Interviewer: The binder covers a patch of aromatic side chains and acidic loops on the SH3 domain of human peripheral-type benzodiazepine receptor-associated protein 1.

The target sequence is ARIQVFLARYSYNPFEGPNENPEAELPLTAGEYIYIYGNMDEDGFFEGELMDGRRGLVPSNFVERVSD

The starting design, a 93-residue minibinder, is SPEALLARERALARRLYDKLMSRGELFSPERLRRIAESFENLEPEKFPAFYVGFTKALRKGADEKGVDVDEFVRELDAIFEAHMAASAERARQ

Computed backbone of the complex, before any changes:
């Protein structure tokens, strides 16, 4: 499986919203690095992993791929 | 000014809310109630979660009805991006 490094564009707390399954999503802090596995799913989310090892779903437009 | 940027953030949040409600037929009655409740007194720091959750609900409702909402979502994305740009600018002041 492909693993890429992305950067969080925005801080994001899924528990502050109306999300049905916020526990499946990753809270983000703007500027933090995130590992992204594979490709975007049909809902526009990535599978991601924070530097501390927590894994979860990430809205694709909340992150940007780090340029080489 | 920080006051002007905050006002812009609130105006953009209202614009996104109004657009969601313009396609109310794509939401269940329960979902419409939650959109209204969530928008009441919505603070800028909670706007990203509001946007993510209700855009996902919109896509689900559209998919169930066989309605193409890609262009509509792009319009929502544009409002979201404008809001986040104002928030980032305000944070720098």
């Amino acid at each position: 499986a492909r693993i890429q490094v992305f950067l969080a564009r925005y801080s994001y707390n899924p528990f502050e919203g109306p999300n049905e399954n916020p526990e499946a999503e990753l809270p983000l802090t703007a500027g933090e690095y995130i590992y992204i596995y594979g490709n975007m799913d049909e809902d526009g989310f990535f599978e991601g992993e924070l530097m501390d090892g927590r894994r979860g779903l990430v809205p694709s437009n909340f992150v940007e791929r780090v340029s080489d | 000014s920080p006051e002007a940027l905050l006002a812009r953030e609130r105006a953009l949040a209202r614009r996104l809310y109004d657009k969601l409600m313009s396609r109310g037929e794509l939401f269940s009655p329960e979902r419409l109630r939650r959109i209204a409740e969530s928008f009441e007194n919505l603070e800028p720091e909670k706007f990203p979660a509001f946007y993510v959750g209700f855009t996902k609900a919109l896509r689900k409702g559209a998919d169930e009805k066989g309605v193409d909402v890609d262009e509509f979502v792009r319009e929502l994305d544009a409002i979201f991006e404008a809001h986040m740009a104002a928030s980032a600018e305000r944070a720098r002041q």

How do they meet?

Designer: Mainly through the binder's third and fourth helices, which lie against the target's Tyr10, Tyr12, Phe45, Pro59 and Phe62. All structures and outcomes here are computed predictions, with no binding measured.

Interviewer: The first trial changes binder Val52 to Ala and Met84 to Val. What do the original residues touch, and what happens?

Designer: Val52, in helix 3, sits against target Tyr12, Phe45, Pro59 and Phe62, and Met84, in helix 4, against Tyr10. Predicted affinity is about unchanged, so the start remains our baseline, the best design so far. Ala52 loses Phe45, while Val84 keeps Tyr10. New contacts elsewhere, including binder Phe50 with target Gly17 and Pro18, may offset the losses.

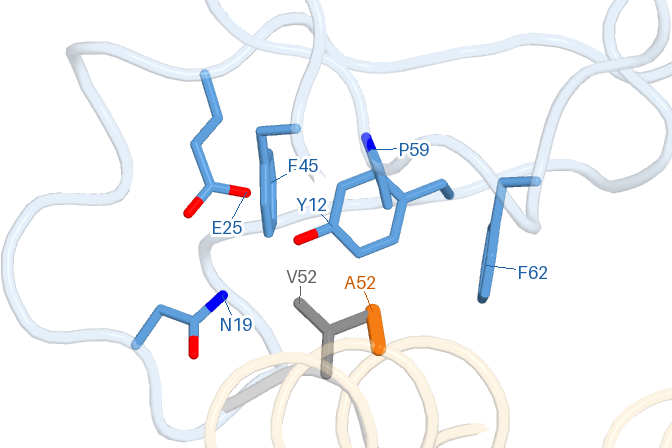
Val52 to Ala, with the old side chain gray, the new one orange, and target residues including Tyr12, Phe45, Pro59 and Phe62 blue. Here and below, any dashes link polar atoms that lie close in one sampled model; a bond that most other predictions lack is treated as absent in the text.

Interviewer: Binder Lys60, in helix 3, grazes target Glu20. What about Lys60 to Arg?

Designer: Predicted affinity decreases. Arg60 forms a salt bridge with target Asp43, but binder Arg31 loses its bridge to Glu20, and binder Tyr51 leaves Asn61 and Phe62. That trade may be unfavorable.

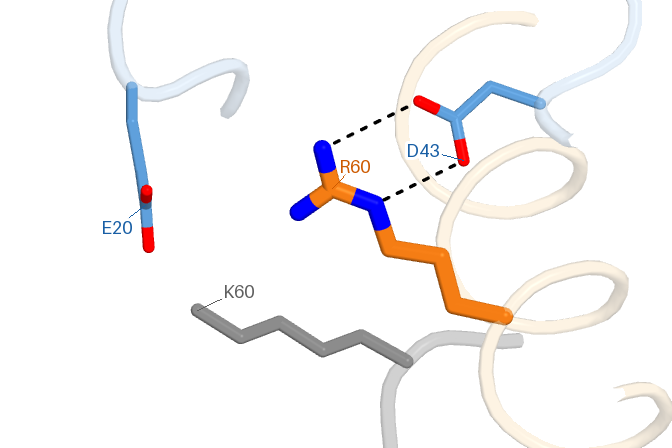
Lys60 to Arg, with target Glu20 and Asp43.

Interviewer: And Lys60 to Arg together with Asp63 to Arg?

Designer: Binder Asp63, further along helix 3, has no stable contact with the target. The modelled interaction gets much stronger, and this pair becomes the baseline. Both arginines form salt bridges with target Asp43, and Arg63 also pairs with Glu42 and hydrogen bonds to its backbone. Since Arg60 alone is unfavorable, the charge reversal facing this acidic loop probably makes the difference, though it may need Arg60 beside it.

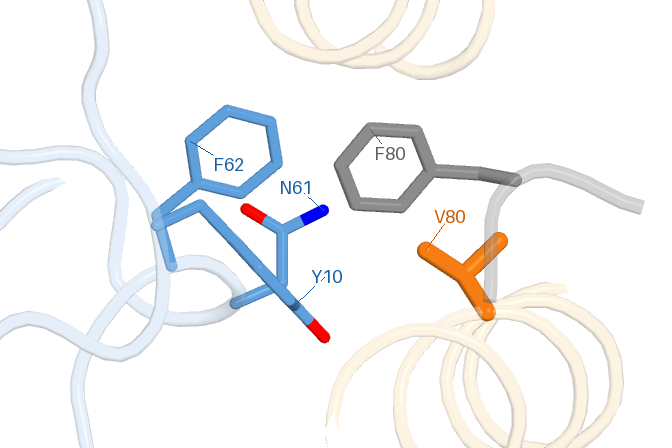
Phe80 to Val, with target Tyr10, Asn61 and Phe62.

Interviewer: That skips a trial which comes before the pair and is compared with the starting design: Phe80 to Val. How does it fare?

Designer: Binder Phe80, in helix 4, rests on target Tyr10 and Phe62. The mutation is predicted to impair binding severely, and no reliable bound arrangement emerges. Valine is plausibly too short to span the two rings. Phe80 is therefore retained in the arginine pair that follows as the baseline.

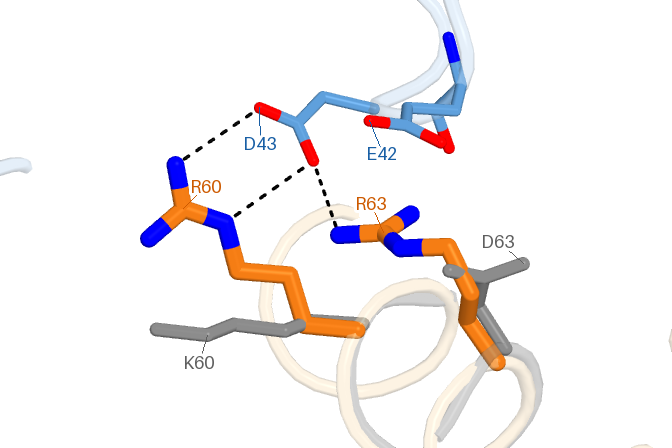
Asp63 to Arg and Lys60 to Arg, with target Glu42 and Asp43 and the old binder overlaid on the new pose.

Interviewer: On that baseline, what does Ala49 to Asn do?

Designer: Binder Ala49, early in helix 3, touches target Tyr12 and Glu16. The mutation is predicted to be harmless, but offers no gain and is not kept. Asn49 contacts Tyr12 and Gly17 and hydrogen bonds to the target's Asn13 backbone. That bond may only repay the cost of taking an amide out of water.

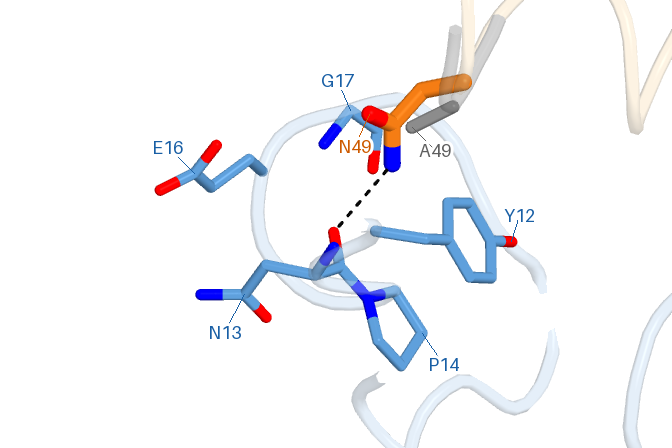
Ala49 to Asn, with target Tyr12, Asn13, Glu16 and Gly17.

Interviewer: How about Lys46 to Gly with Thr55 to Asp, both in helix 3?

Designer: Binder Lys46 leans on target Glu16, while Thr55 has no lasting contact. Predicted affinity decreases sharply. Gly46 hardly reaches Glu16, and Asp55 just brushes target Asp43. Glycine may loosen the helix, and aspartate may be repelled by the acidic loop, but the trial cannot separate these effects.

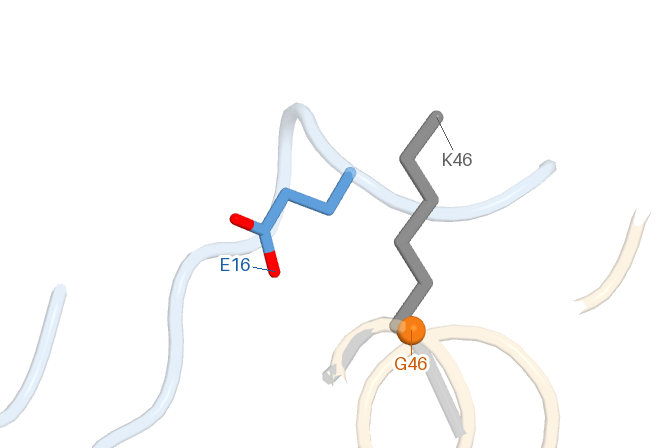
Lys46 to Gly, with target Glu16.

Interviewer: Binder Asp77, in helix 4, lies against target Asn61 and hydrogen bonds to it. What comes of Asp77 to Glu?

Designer: It is predicted to be slightly helpful and joins the baseline. Glu77 keeps the charge on a longer side chain, yet makes only marginal contact with Asn61 here, so the contacts do not explain the gain.

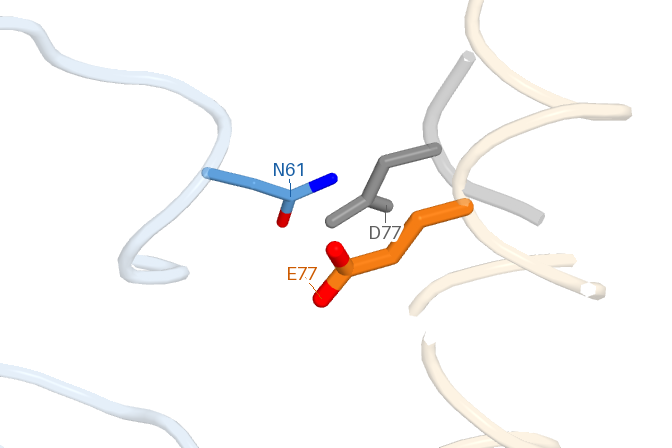
Asp77 to Glu, with target Asn61.

Interviewer: What happens with Val52 to Ala on its own?

Designer: Binder Val52 still nestles among target Tyr12, Phe45, Pro59 and Phe62. The mutation is expected to reduce affinity. Alanine loses Phe45 and Pro59, probably leaving this hydrophobic hollow underfilled. In the earlier, neutral pair it keeps Pro59, so the cost seems to depend on the surrounding sequence.

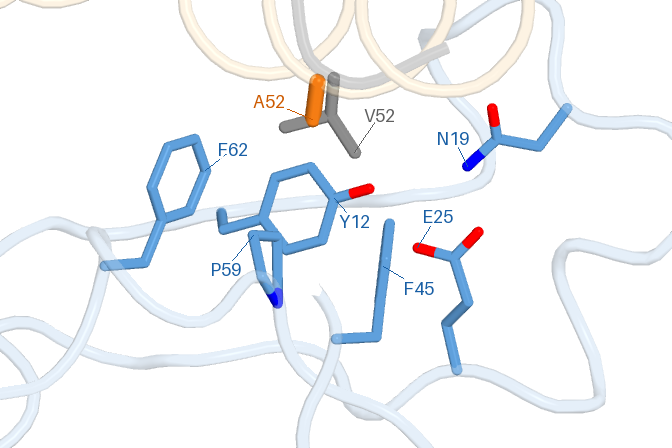
Val52 to Ala, with target Tyr12, Phe45, Pro59 and Phe62.

Interviewer: One helical turn away, binder Pro48 touches target Phe62. And Pro48 to Ala?

Designer: The modelled interaction gets weaker. Ala48 still touches Phe62, so no lost contact accounts for it. Proline's rigid ring may help shape the beginning of helix 3, or fit the aromatic face better.

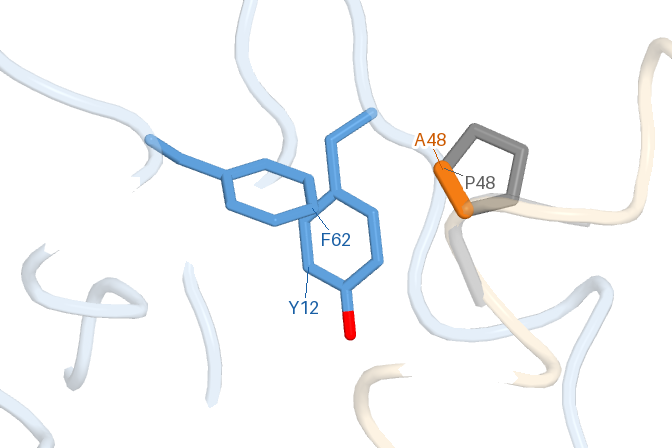
Pro48 to Ala, with target Tyr12 and Phe62.

Interviewer: What about Lys65 to Ser combined with Met84 to Val?

Designer: Binder Lys65, in helix 3, has no consistent target partner, and Met84 rests on target Tyr10. Together the mutations are predicted to be harmful. Ser65 likewise has no partner and Val84 keeps Tyr10, leaving the cause unclear. Both new residues generally favor helices less, but neither can be singled out, and Val84 also appears in the earlier neutral pair.

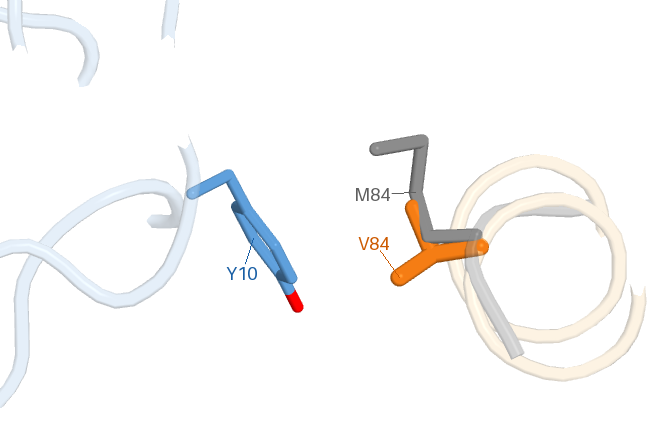
Met84 to Val, with target Tyr10.

Interviewer: Binder Lys56, in helix 3, lies along target Asp43 and Phe45. How does Lys56 to His fare?

Designer: It is predicted to impair binding. His56 keeps both partners and adds a hydrogen bond to Asp43. However, binder Arg60 loses its salt bridge to Asp43, and Arg63 its hydrogen bond to the Glu42 backbone. A shorter, mostly uncharged ring seems to disturb the network around this loop.

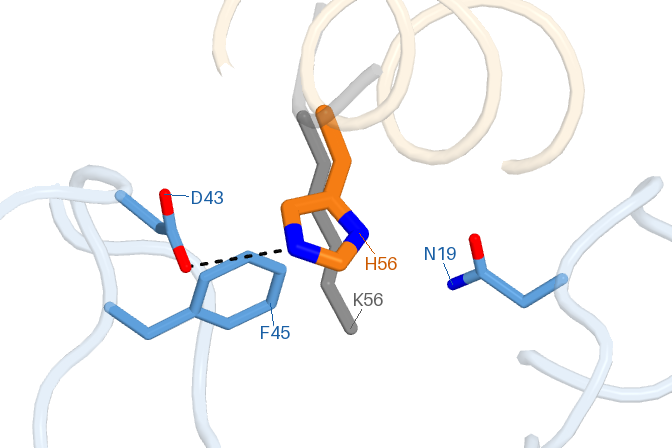
Lys56 to His, with target Asn19, Asp43 and Phe45.

Interviewer: And Phe80 to Trp, where the binder meets target Tyr10 and Phe62?

Designer: The modelled interaction gets much weaker. Trp80 retains both and reaches Asn61, while binder Tyr51 loses its contacts with Asn61 and Phe62. Tyr51 also lets go in other variants without penalty, so that alone is an unlikely cause. With valine also strongly disfavored, the site appears to need phenylalanine's size and shape.

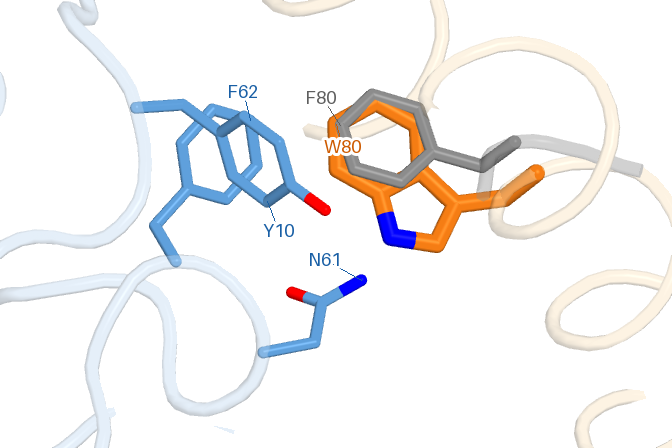
Phe80 to Trp, with target Tyr10, Asn61 and Phe62.

Interviewer: Binder Ser38, in helix 2, makes no regular contact with the target. What does Ser38 to Val do?

Designer: Predicted affinity stays about level, and the baseline stands. Val38 does not engage the target either, which probably explains the indifference. Binder Tyr51 releases target Asn61 and Phe62 at no evident cost.

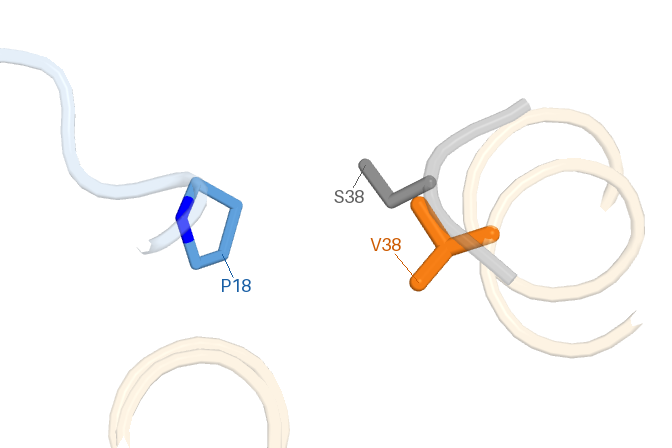
Ser38 to Val, with target Pro18.

Interviewer: Binder Gly53, in helix 3, only skims target Pro18. What about Gly53 to Ser?

Designer: Predicted affinity increases slightly, and the mutation is carried forward. Ser53 settles against Pro18, although binder Tyr51 again loses its target contacts. A small side chain may fill a gap by this loop, and may steady the helix compared with glycine.

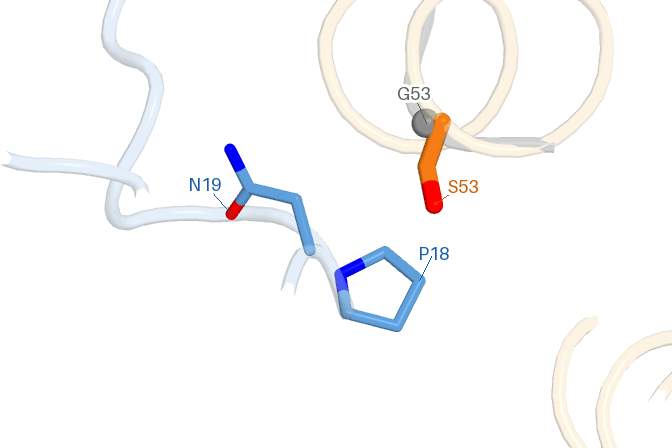
Gly53 to Ser, with target Pro18 and Asn19.

Interviewer: How does Lys46 to Pro compare with that baseline?

Designer: Here binder Lys46 has only a glancing contact with target Glu16. The modelled interaction is essentially unchanged, so lysine stays. Pro46 is equally peripheral, while binder Tyr51 regains target Asn61 and Phe62 and binder Glu77 loses Asn61. Proline is probably tolerated because the position is near the start of the helix.

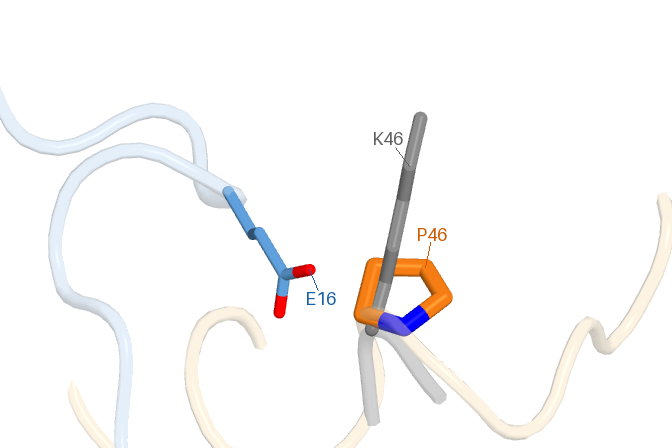
Lys46 to Pro, with target Glu16.

Interviewer: And Glu45 to Asp together with Glu77 to Asp?

Designer: Binder Glu45, in helix 3, scarcely meets target Glu16, and Glu77 now rests on target Asn61. The pair is expected to reduce affinity. Asp45 puts its negative charge close to Glu16, Asp77 restores the hydrogen bond to Asn61, and binder Phe54 leaves target Pro18. Repulsion and the reversal of the small gain at position 77 could both contribute.

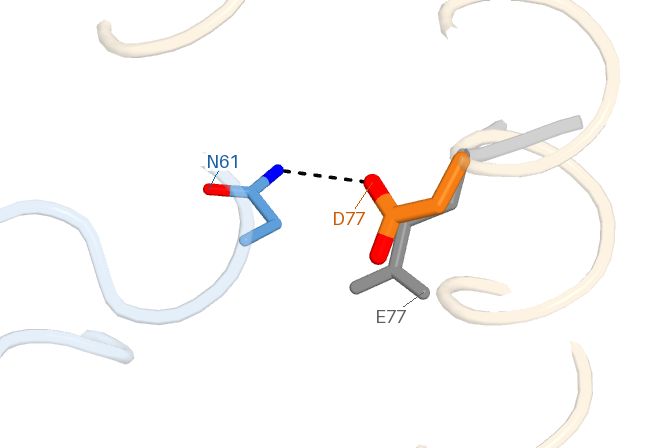
Glu77 to Asp, with target Asn61.

Interviewer: Which design comes out best overall?

Designer: The one carrying Gly53 to Ser, Lys60 to Arg, Asp63 to Arg and Asp77 to Glu. Its modelled interaction is much stronger than the starting design's, and its interface is predicted with confidence.

Its sequence is SPEALLARERALARRLYDKLMSRGELFSPERLRRIAESFENLEPEKFPAFYVSFTKALRRGAREKGVDVDEFVRELEAIFEAHMAASAERARQ

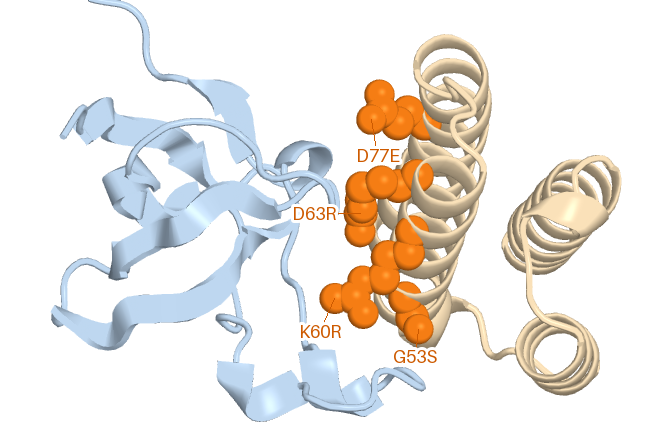
The whole final complex, with the target pale blue, the binder pale orange, and side chains that differ from the start as orange spheres.

Interviewer: So what does this target want from a binder?

Designer: The predictions favor closely fitted hydrophobic side chains over its aromatic patch: binder Phe80 against Tyr10 and Phe62, Val52 among Tyr12, Phe45, Pro59 and Phe62, and Pro48 and Met84 alongside. They favor positive charge facing target Glu42 and Asp43, supplied by binder Lys56 and by Arg60 when paired with Arg63. Binder Ser53 and Glu77 add small predicted gains, while positions 38 and 49 tolerate the mutations tried.

They argue against resizing the binder's Phe80, trimming Val52 or Pro48, or putting histidine at 56, and more tentatively against acidic side chains close to target Glu16 or Asp43. An added hydrogen bond or salt bridge is not enough by itself to raise predicted affinity, particularly when neighboring contacts are lost.